Client: The chemical problem is a mostly helical surface where greasy side chains lie among charged ones, so a binder must cover the former without stranding the latter. The target is a peroxidase from Acidimicrobiia.

Target sequence: MSADPDQRRRLEMVERYTHELVANRGAVDDELTLEMQQIFTKAEFSDLLFTICYHIGMQYVGRAMHWDDACPVPWLREAVEAAG

Starting nanobody, our first baseline: QVQLVESGGGLVQAGGSLRLSCAASGYSLSTYIVGWFRQAPGKEREGVAAMFGSGHLTLYADSVKGRFTISRDKGKNTVYLQMDSLKPEDTATYYCAANAPYTGYGGYDQWGQGTQVTVSS

Modelled complex:
Amino acid sequence: MSADPDQRRRLEMVERYTHELVANRGAVDDELTLEMQQIFTKAEFSDLLFTICYHIGMQYVGRAMHWDDACPVPWLREAVEAAG
Amino acid sequence: QVQLVESGGGLVQAGGSLRLSCAASGYSLSTYIVGWFRQAPGKEREGVAAMFGSGHLTLYADSVKGRFTISRDKGKNTVYLQMDSLKPEDTATYYCAANAPYTGYGGYDQWGQGTQVTVSS
């Protein structure tokens, strides 16, 4: 039953979870995480987590390395791409 | 410079089908949320469908539920919107966009030029 789409609820939960994930730096409330697992498959939930967390991590790397200027450390960028 | 190019729009009769394409250059779509949006004359732009980086998580507006399907070609850095059972109210300019929402530090919010879809009654 949870696989049939209530598309509004799926969108709302993705927005809530993503907001909490970012705001609390990964420390998302357990009840919210359980709700996500009831609504979304493991593949879907992992896709959400990987997509959001990859961008958070790359923003930290870019700020630390000042990539908004020309990047001075190309080997680091290559290493990050290979790990992903 | 990152660029998105939509294609596949056109004129079609109600009940018909179209497939839109969104091709990216300058970066890999596999790490972004790719969304399809539409805007009809005199209306605000609305979200239609979204796909997360690996393609497993997809989201749809209620108005297109069961009729539209977002998908990707893993080898071509291209995302598609299959539109079936089209209705006159689906008439709009369709845009694709790629972004990294909710990061707190900004991200890409890149839009294509749009492709027109016109559904005749």

Consultant: All structures and binding effects here are computed, not measured. Numbering runs sequentially along each chain, without an antibody scheme.

Client: Binder Ser54, in CDR2, hydrogen-bonds to target Asp47 through both side chain and backbone. How should the S54L candidate rank against the baseline?

Consultant: Above it, as predicted binding goes, so S54L carries forward. In a shifted pose, leucine keeps the backbone bond and reaches target Phe50. Covering that ring probably outweighs the lost hydroxyl bond.

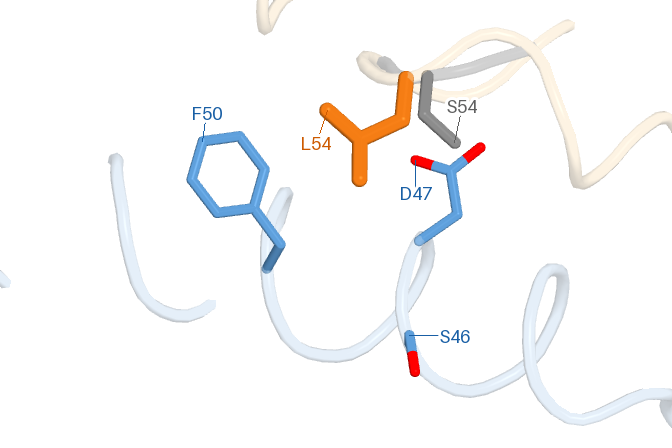
S54L beside target Asp47 and Phe50, with the old side chain gray, the new orange and target residues blue. Each close-up shows one of several predicted models, with close polar atoms joined by dashes; a bond that most other predictions lack is treated as absent in the text.

Client: In CDR3, Pro101 rests against target Ile52 and His55, while binder Tyr108 makes no lasting contact. Would ordering P101H with Y108K give me a better binder?

Consultant: Yes, a better one is predicted, and both join the baseline. The pose shifts: His101 meets target Trp75, and binder Asn99 engages target Val73 and Trp75. Lys108 finds no steady partner, so the new grip around that tryptophan may explain the gain, though neither replacement is isolated.

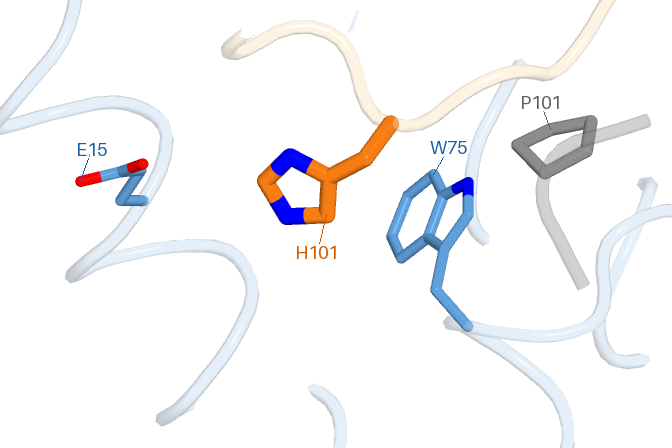
P101H near target Glu15 and Trp75, with the old binder overlaid on the new pose.

Client: Phe52 in CDR2 lies against target Leu48 and Thr51. What's F52L likely to do to binding?

Consultant: Diminish it, by prediction. Leucine keeps both partners, but binder Asn99 loses its bond to target Trp75. The ring may fill this space better.

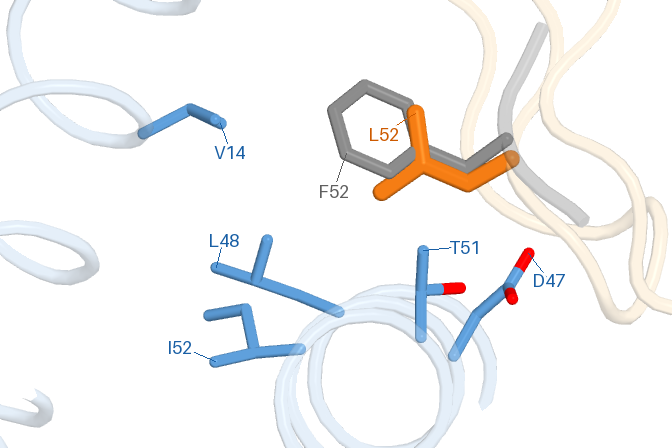
F52L beside target Leu48 and Thr51.

Client: In CDR1, Thr31 contacts target Phe50, Tyr54 and His55, and Ile33 covers target Thr51. Does T31F with I33T outperform the baseline?

Consultant: No, it is predicted to underperform badly. Phe31 keeps the same partners, but Thr33 only grazes the target, and the bond to target Trp75 goes. Lost isoleucine packing is plausible as a cause, but unproven.

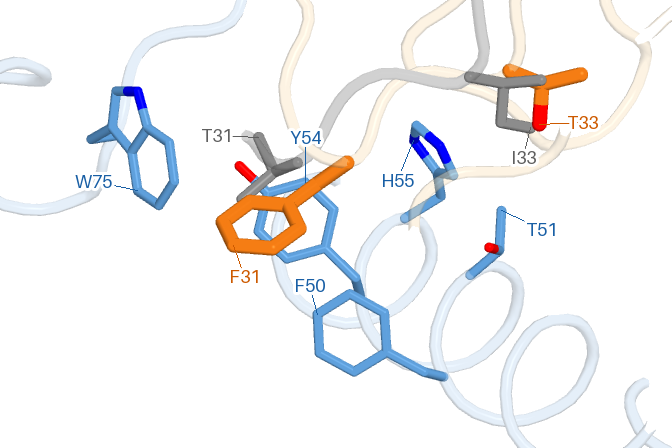
T31F and I33T near target Phe50, Thr51, Tyr54 and His55.

Client: Binder Phe52 covers target Leu48 and Thr51, and CDR3's Tyr102 touches target Leu11, Val14 and Trp75. Where should F52V with Y102W rank?

Consultant: Far below the baseline in predicted binding. Valine keeps its neighbors, but Trp102 merely brushes target Glu15, and binder Gly53 loses its backbone bonds. The size changes may unsettle both loops.

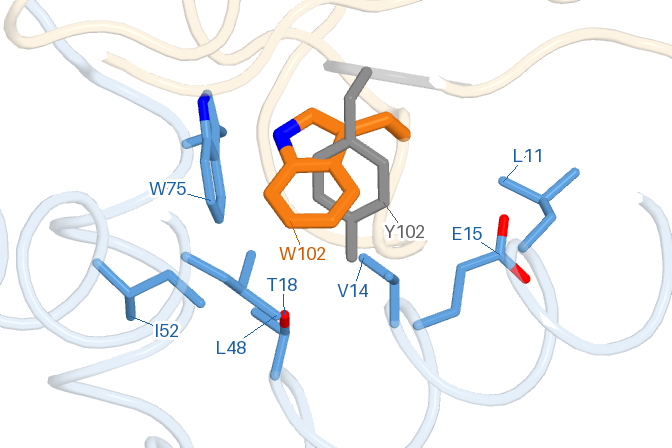
Y102W near target Leu11, Val14, Glu15 and Trp75.

Client: CDR2's His56 contacts target Ala43 and Asp47, along the helix that binder Phe52 touches. Would F52H with H56N give me a better binder?

Consultant: No, a much worse one is expected. No reliable pose emerges, so contacts cannot explain it. Added polarity might suit the greasy patch poorly.

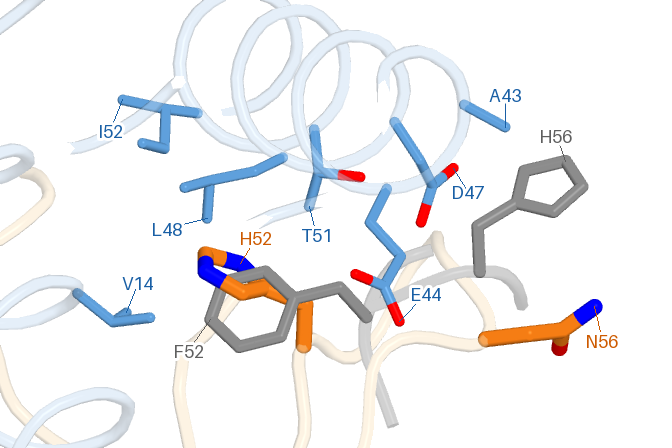
F52H and H56N near target Ala43, Asp47, Leu48 and Thr51.

Client: The backbones of CDR2's Gly55 and Thr58 bond to target Asp47 and Arg10, respectively. What's G55S with T58L likely to do?

Consultant: Sharply diminish predicted binding. The pose is too uncertain to interpret, though this turn may need glycine's backbone freedom.

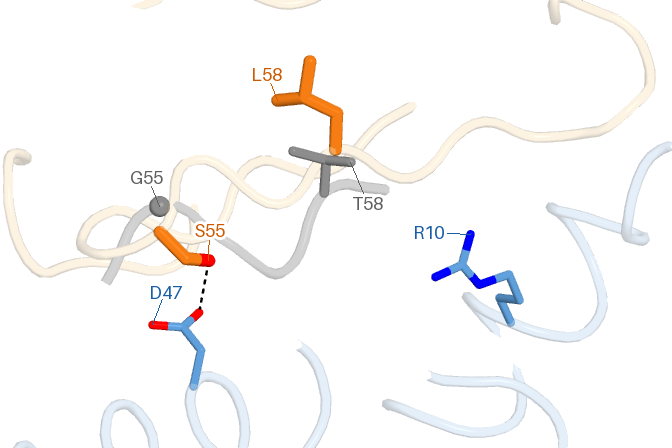
G55S and T58L with target Arg10 and Asp47.

Client: Binder Leu54 touches target Asp47 and Phe50, and binder Tyr102 spans target Leu11, Val14 and Trp75. Does L54S with Y102F outperform the baseline?

Consultant: No, it underperforms in the predictions. Serine regains its side-chain bond but leaves target Phe50, while Phe102 retains only target Leu11. Either loss of packing could matter.

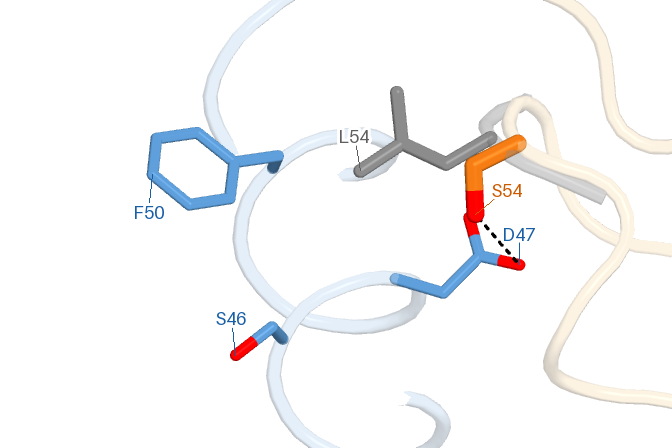
L54S beside target Asp47 and Phe50.

Client: How should L54K alone rank, replacing that leucine against target Phe50?

Consultant: Below the baseline, as computed. Lysine keeps leucine's contacts and adds a hydrogen bond to target Ser46, so contacts alone don't explain it. Partly burying a charge may be costly.

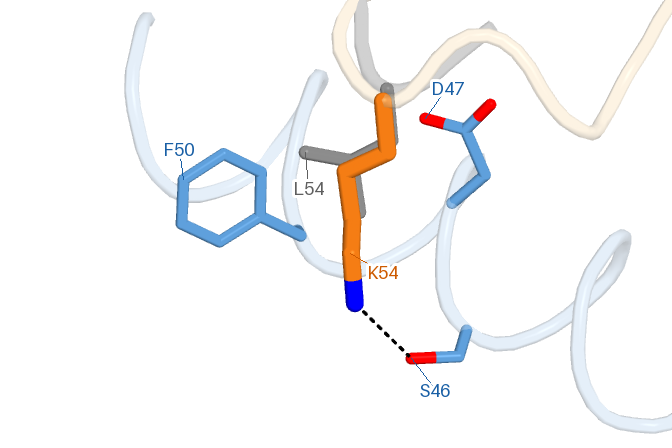
L54K beside target Ser46, Asp47 and Phe50.

Client: Binder Thr31 leans on target Phe50 and Tyr54, and binder Gly55 bonds to target Asp47. Would ordering T31M with G55K improve things?

Consultant: No, expect a far worse binder. The backbone bonds survive, but Met31 loses target Phe50. Lysine might also strain the glycine turn.

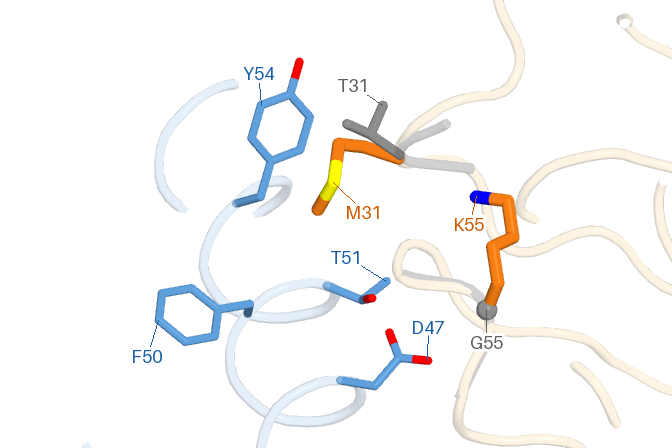
T31M and G55K near target Asp47, Phe50 and Tyr54.

Client: CDR3's Asn99 touches target Val73 and makes a backbone bond to target Trp75. What's N99T likely to do?

Consultant: Greatly diminish modelled binding. The pose moves, threonine hardly reaches the valine, and binder His101 leaves the tryptophan. Branching near the backbone may misplace the loop.

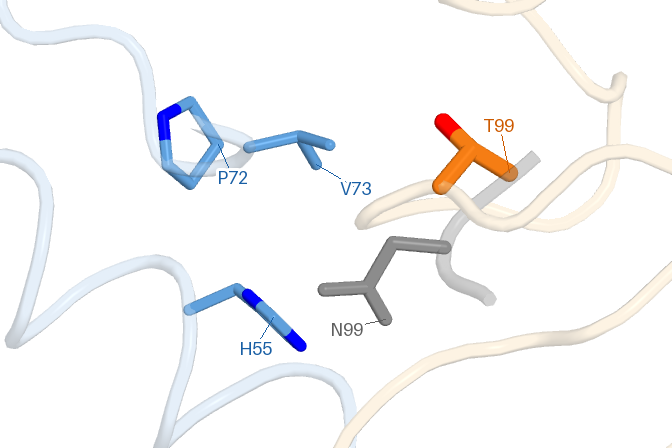
N99T near target His55, Pro72 and Val73.

Client: Binder Leu54 covers target Asp47 and Phe50, while CDR3's Thr103 skims target Glu15. Does L54F with T103L outperform the baseline?

Consultant: No, they are predicted to perform alike, so the baseline stays. Phe54 keeps leucine's contacts, Leu103 reaches target Leu11, and binder Ala100 gains a backbone bond to target Trp75. Either hydrophobic residue seems acceptable at 54, and extra contacts need not help.

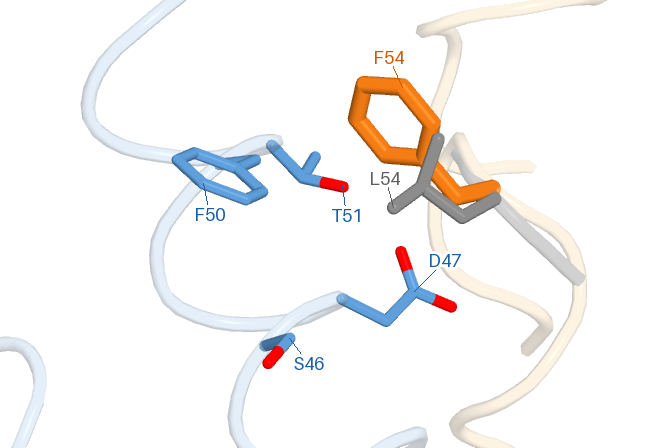
L54F beside target Asp47 and Phe50.

Client: Back at binder Asn99, against target Val73 and Trp75, how should N99D rank?

Consultant: Below the baseline, by prediction. Aspartate loses both partners and only grazes target His55, while binder Tyr102 leaves target Val14. The shapes are similar, so charge is the likely problem.

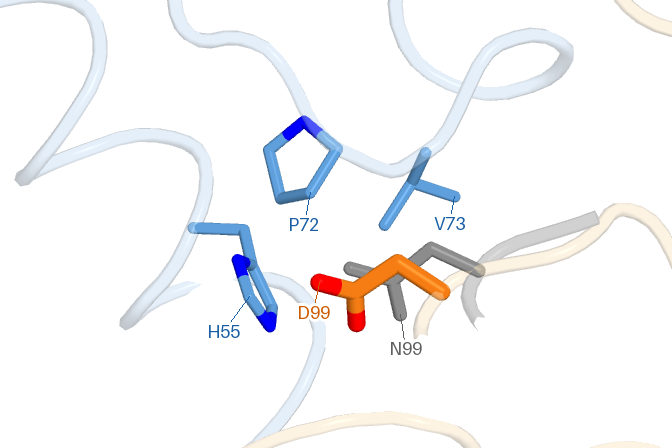
N99D near target His55, Pro72 and Val73.

Client: CDR1's Tyr32 and CDR3's Thr103 lightly touch target His55 and Glu15, respectively. Would Y32R with T103K give me a better binder?

Consultant: No, a worse one is predicted. Arg32 forms a salt bridge with target Glu81, and Lys103 brushes target Gln59. However, binder Thr31 loses its backbone bond and binder Asn99 its contacts, probably outweighing the bridge.

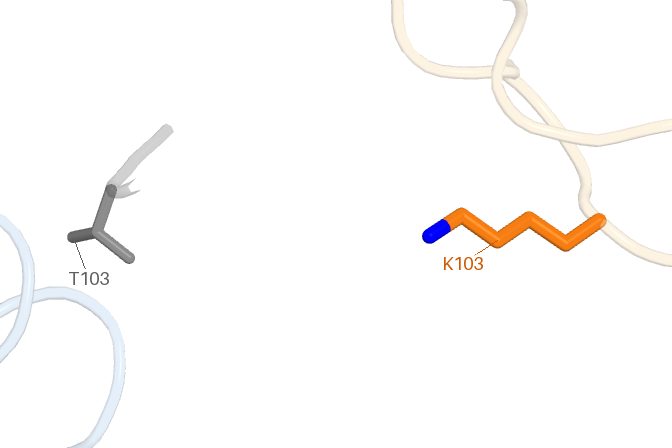
T103K, with the old binder overlaid on the new pose and no target residue close enough to draw.

Client: What's Y32R with L54A likely to do, given that the tyrosine skims target His55 and the leucine covers target Phe50?

Consultant: Diminish predicted binding. In a shifted pose, Arg32 grazes target Thr51 and Ala54 falls short of target Phe50. Binder Thr31 and Asn99 suffer the same losses as in the previous candidate, hinting that arginine contributes.

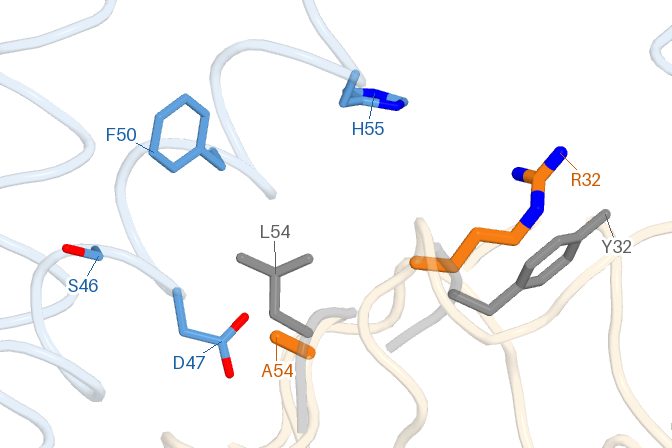
L54A and Y32R near target Asp47, Phe50 and His55.

Client: Does F52T, removing the ring against target Leu48 and Thr51, outperform the baseline?

Consultant: No, it is computed to underperform severely. There is no dependable pose to inspect, but threonine is presumably too small and polar.

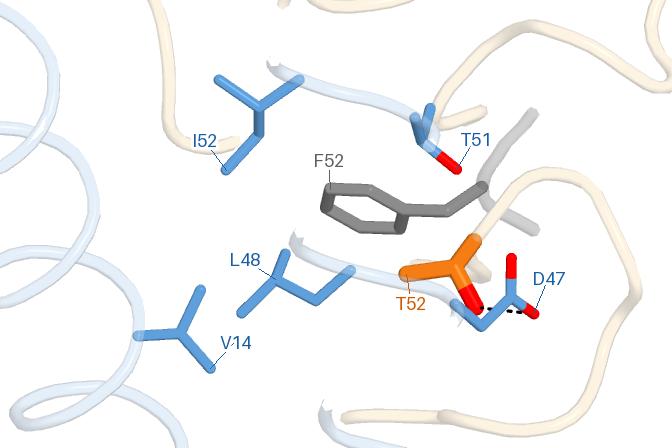
F52T near target Leu48 and Thr51.

Client: Binder Leu54 and His101 rest on target Phe50 and Trp75, respectively. Where should L54G with H101P rank?

Consultant: Far below the baseline in predicted binding. Both contacts vanish as the pose shifts, Pro101 scarcely reaches target Ile52, and binder Asn99 disengages. Both loops probably lose support.

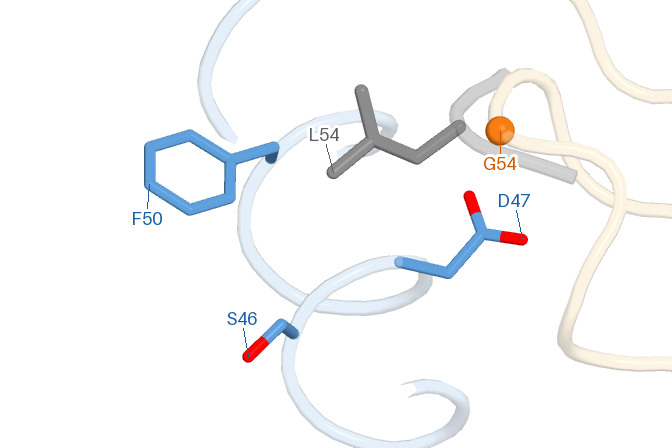
L54G beside target Asp47 and Phe50.

Client: Which candidate is best overall?

Consultant: The one carrying S54L, P101H and Y108K. It is predicted to bind far better than the start, with moderate confidence in its interface.

Final sequence: QVQLVESGGGLVQAGGSLRLSCAASGYSLSTYIVGWFRQAPGKEREGVAAMFGLGHLTLYADSVKGRFTISRDKGKNTVYLQMDSLKPEDTATYYCAANAHYTGYGGKDQWGQGTQVTVSS

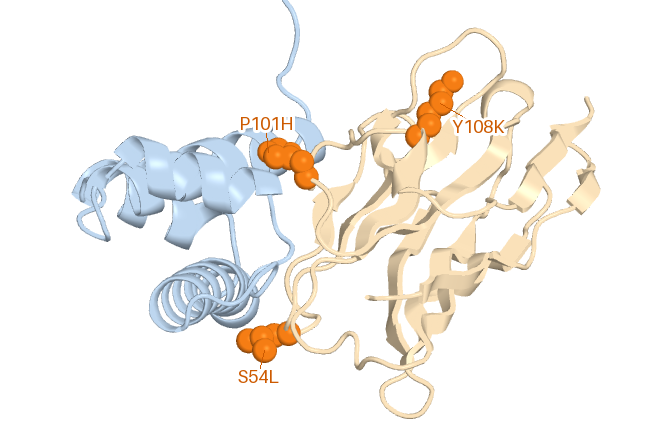
The final complex, with the target pale blue, the binder pale orange and side chains changed from the start as orange spheres.

Client: So what does this target want from a binder?

Consultant: The predictions favor a CDR2 backbone, from Gly53 to Leu57, that hydrogen-bonds to target Asp47. Around it, they favor phenylalanine at binder position 52, against target Leu48 and Thr51, and a sizeable hydrophobic residue at 54, against target Phe50. In CDR3, they favor neutral Asn99 with the rings of His101 and Tyr102, all gathered around target Trp75.

Binder Thr31, Ile33 and Gly55 look worth keeping, though that evidence comes from paired replacements. Binder Leu59, Tyr60 and Asp62 hold the target's first helix, but no alternatives are compared. The predictions disfavor smaller side chains at binder position 52, small or positively charged ones at 54, branching or negative charge at 99, and new polar contacts bought at the expense of existing packing and backbone bonds.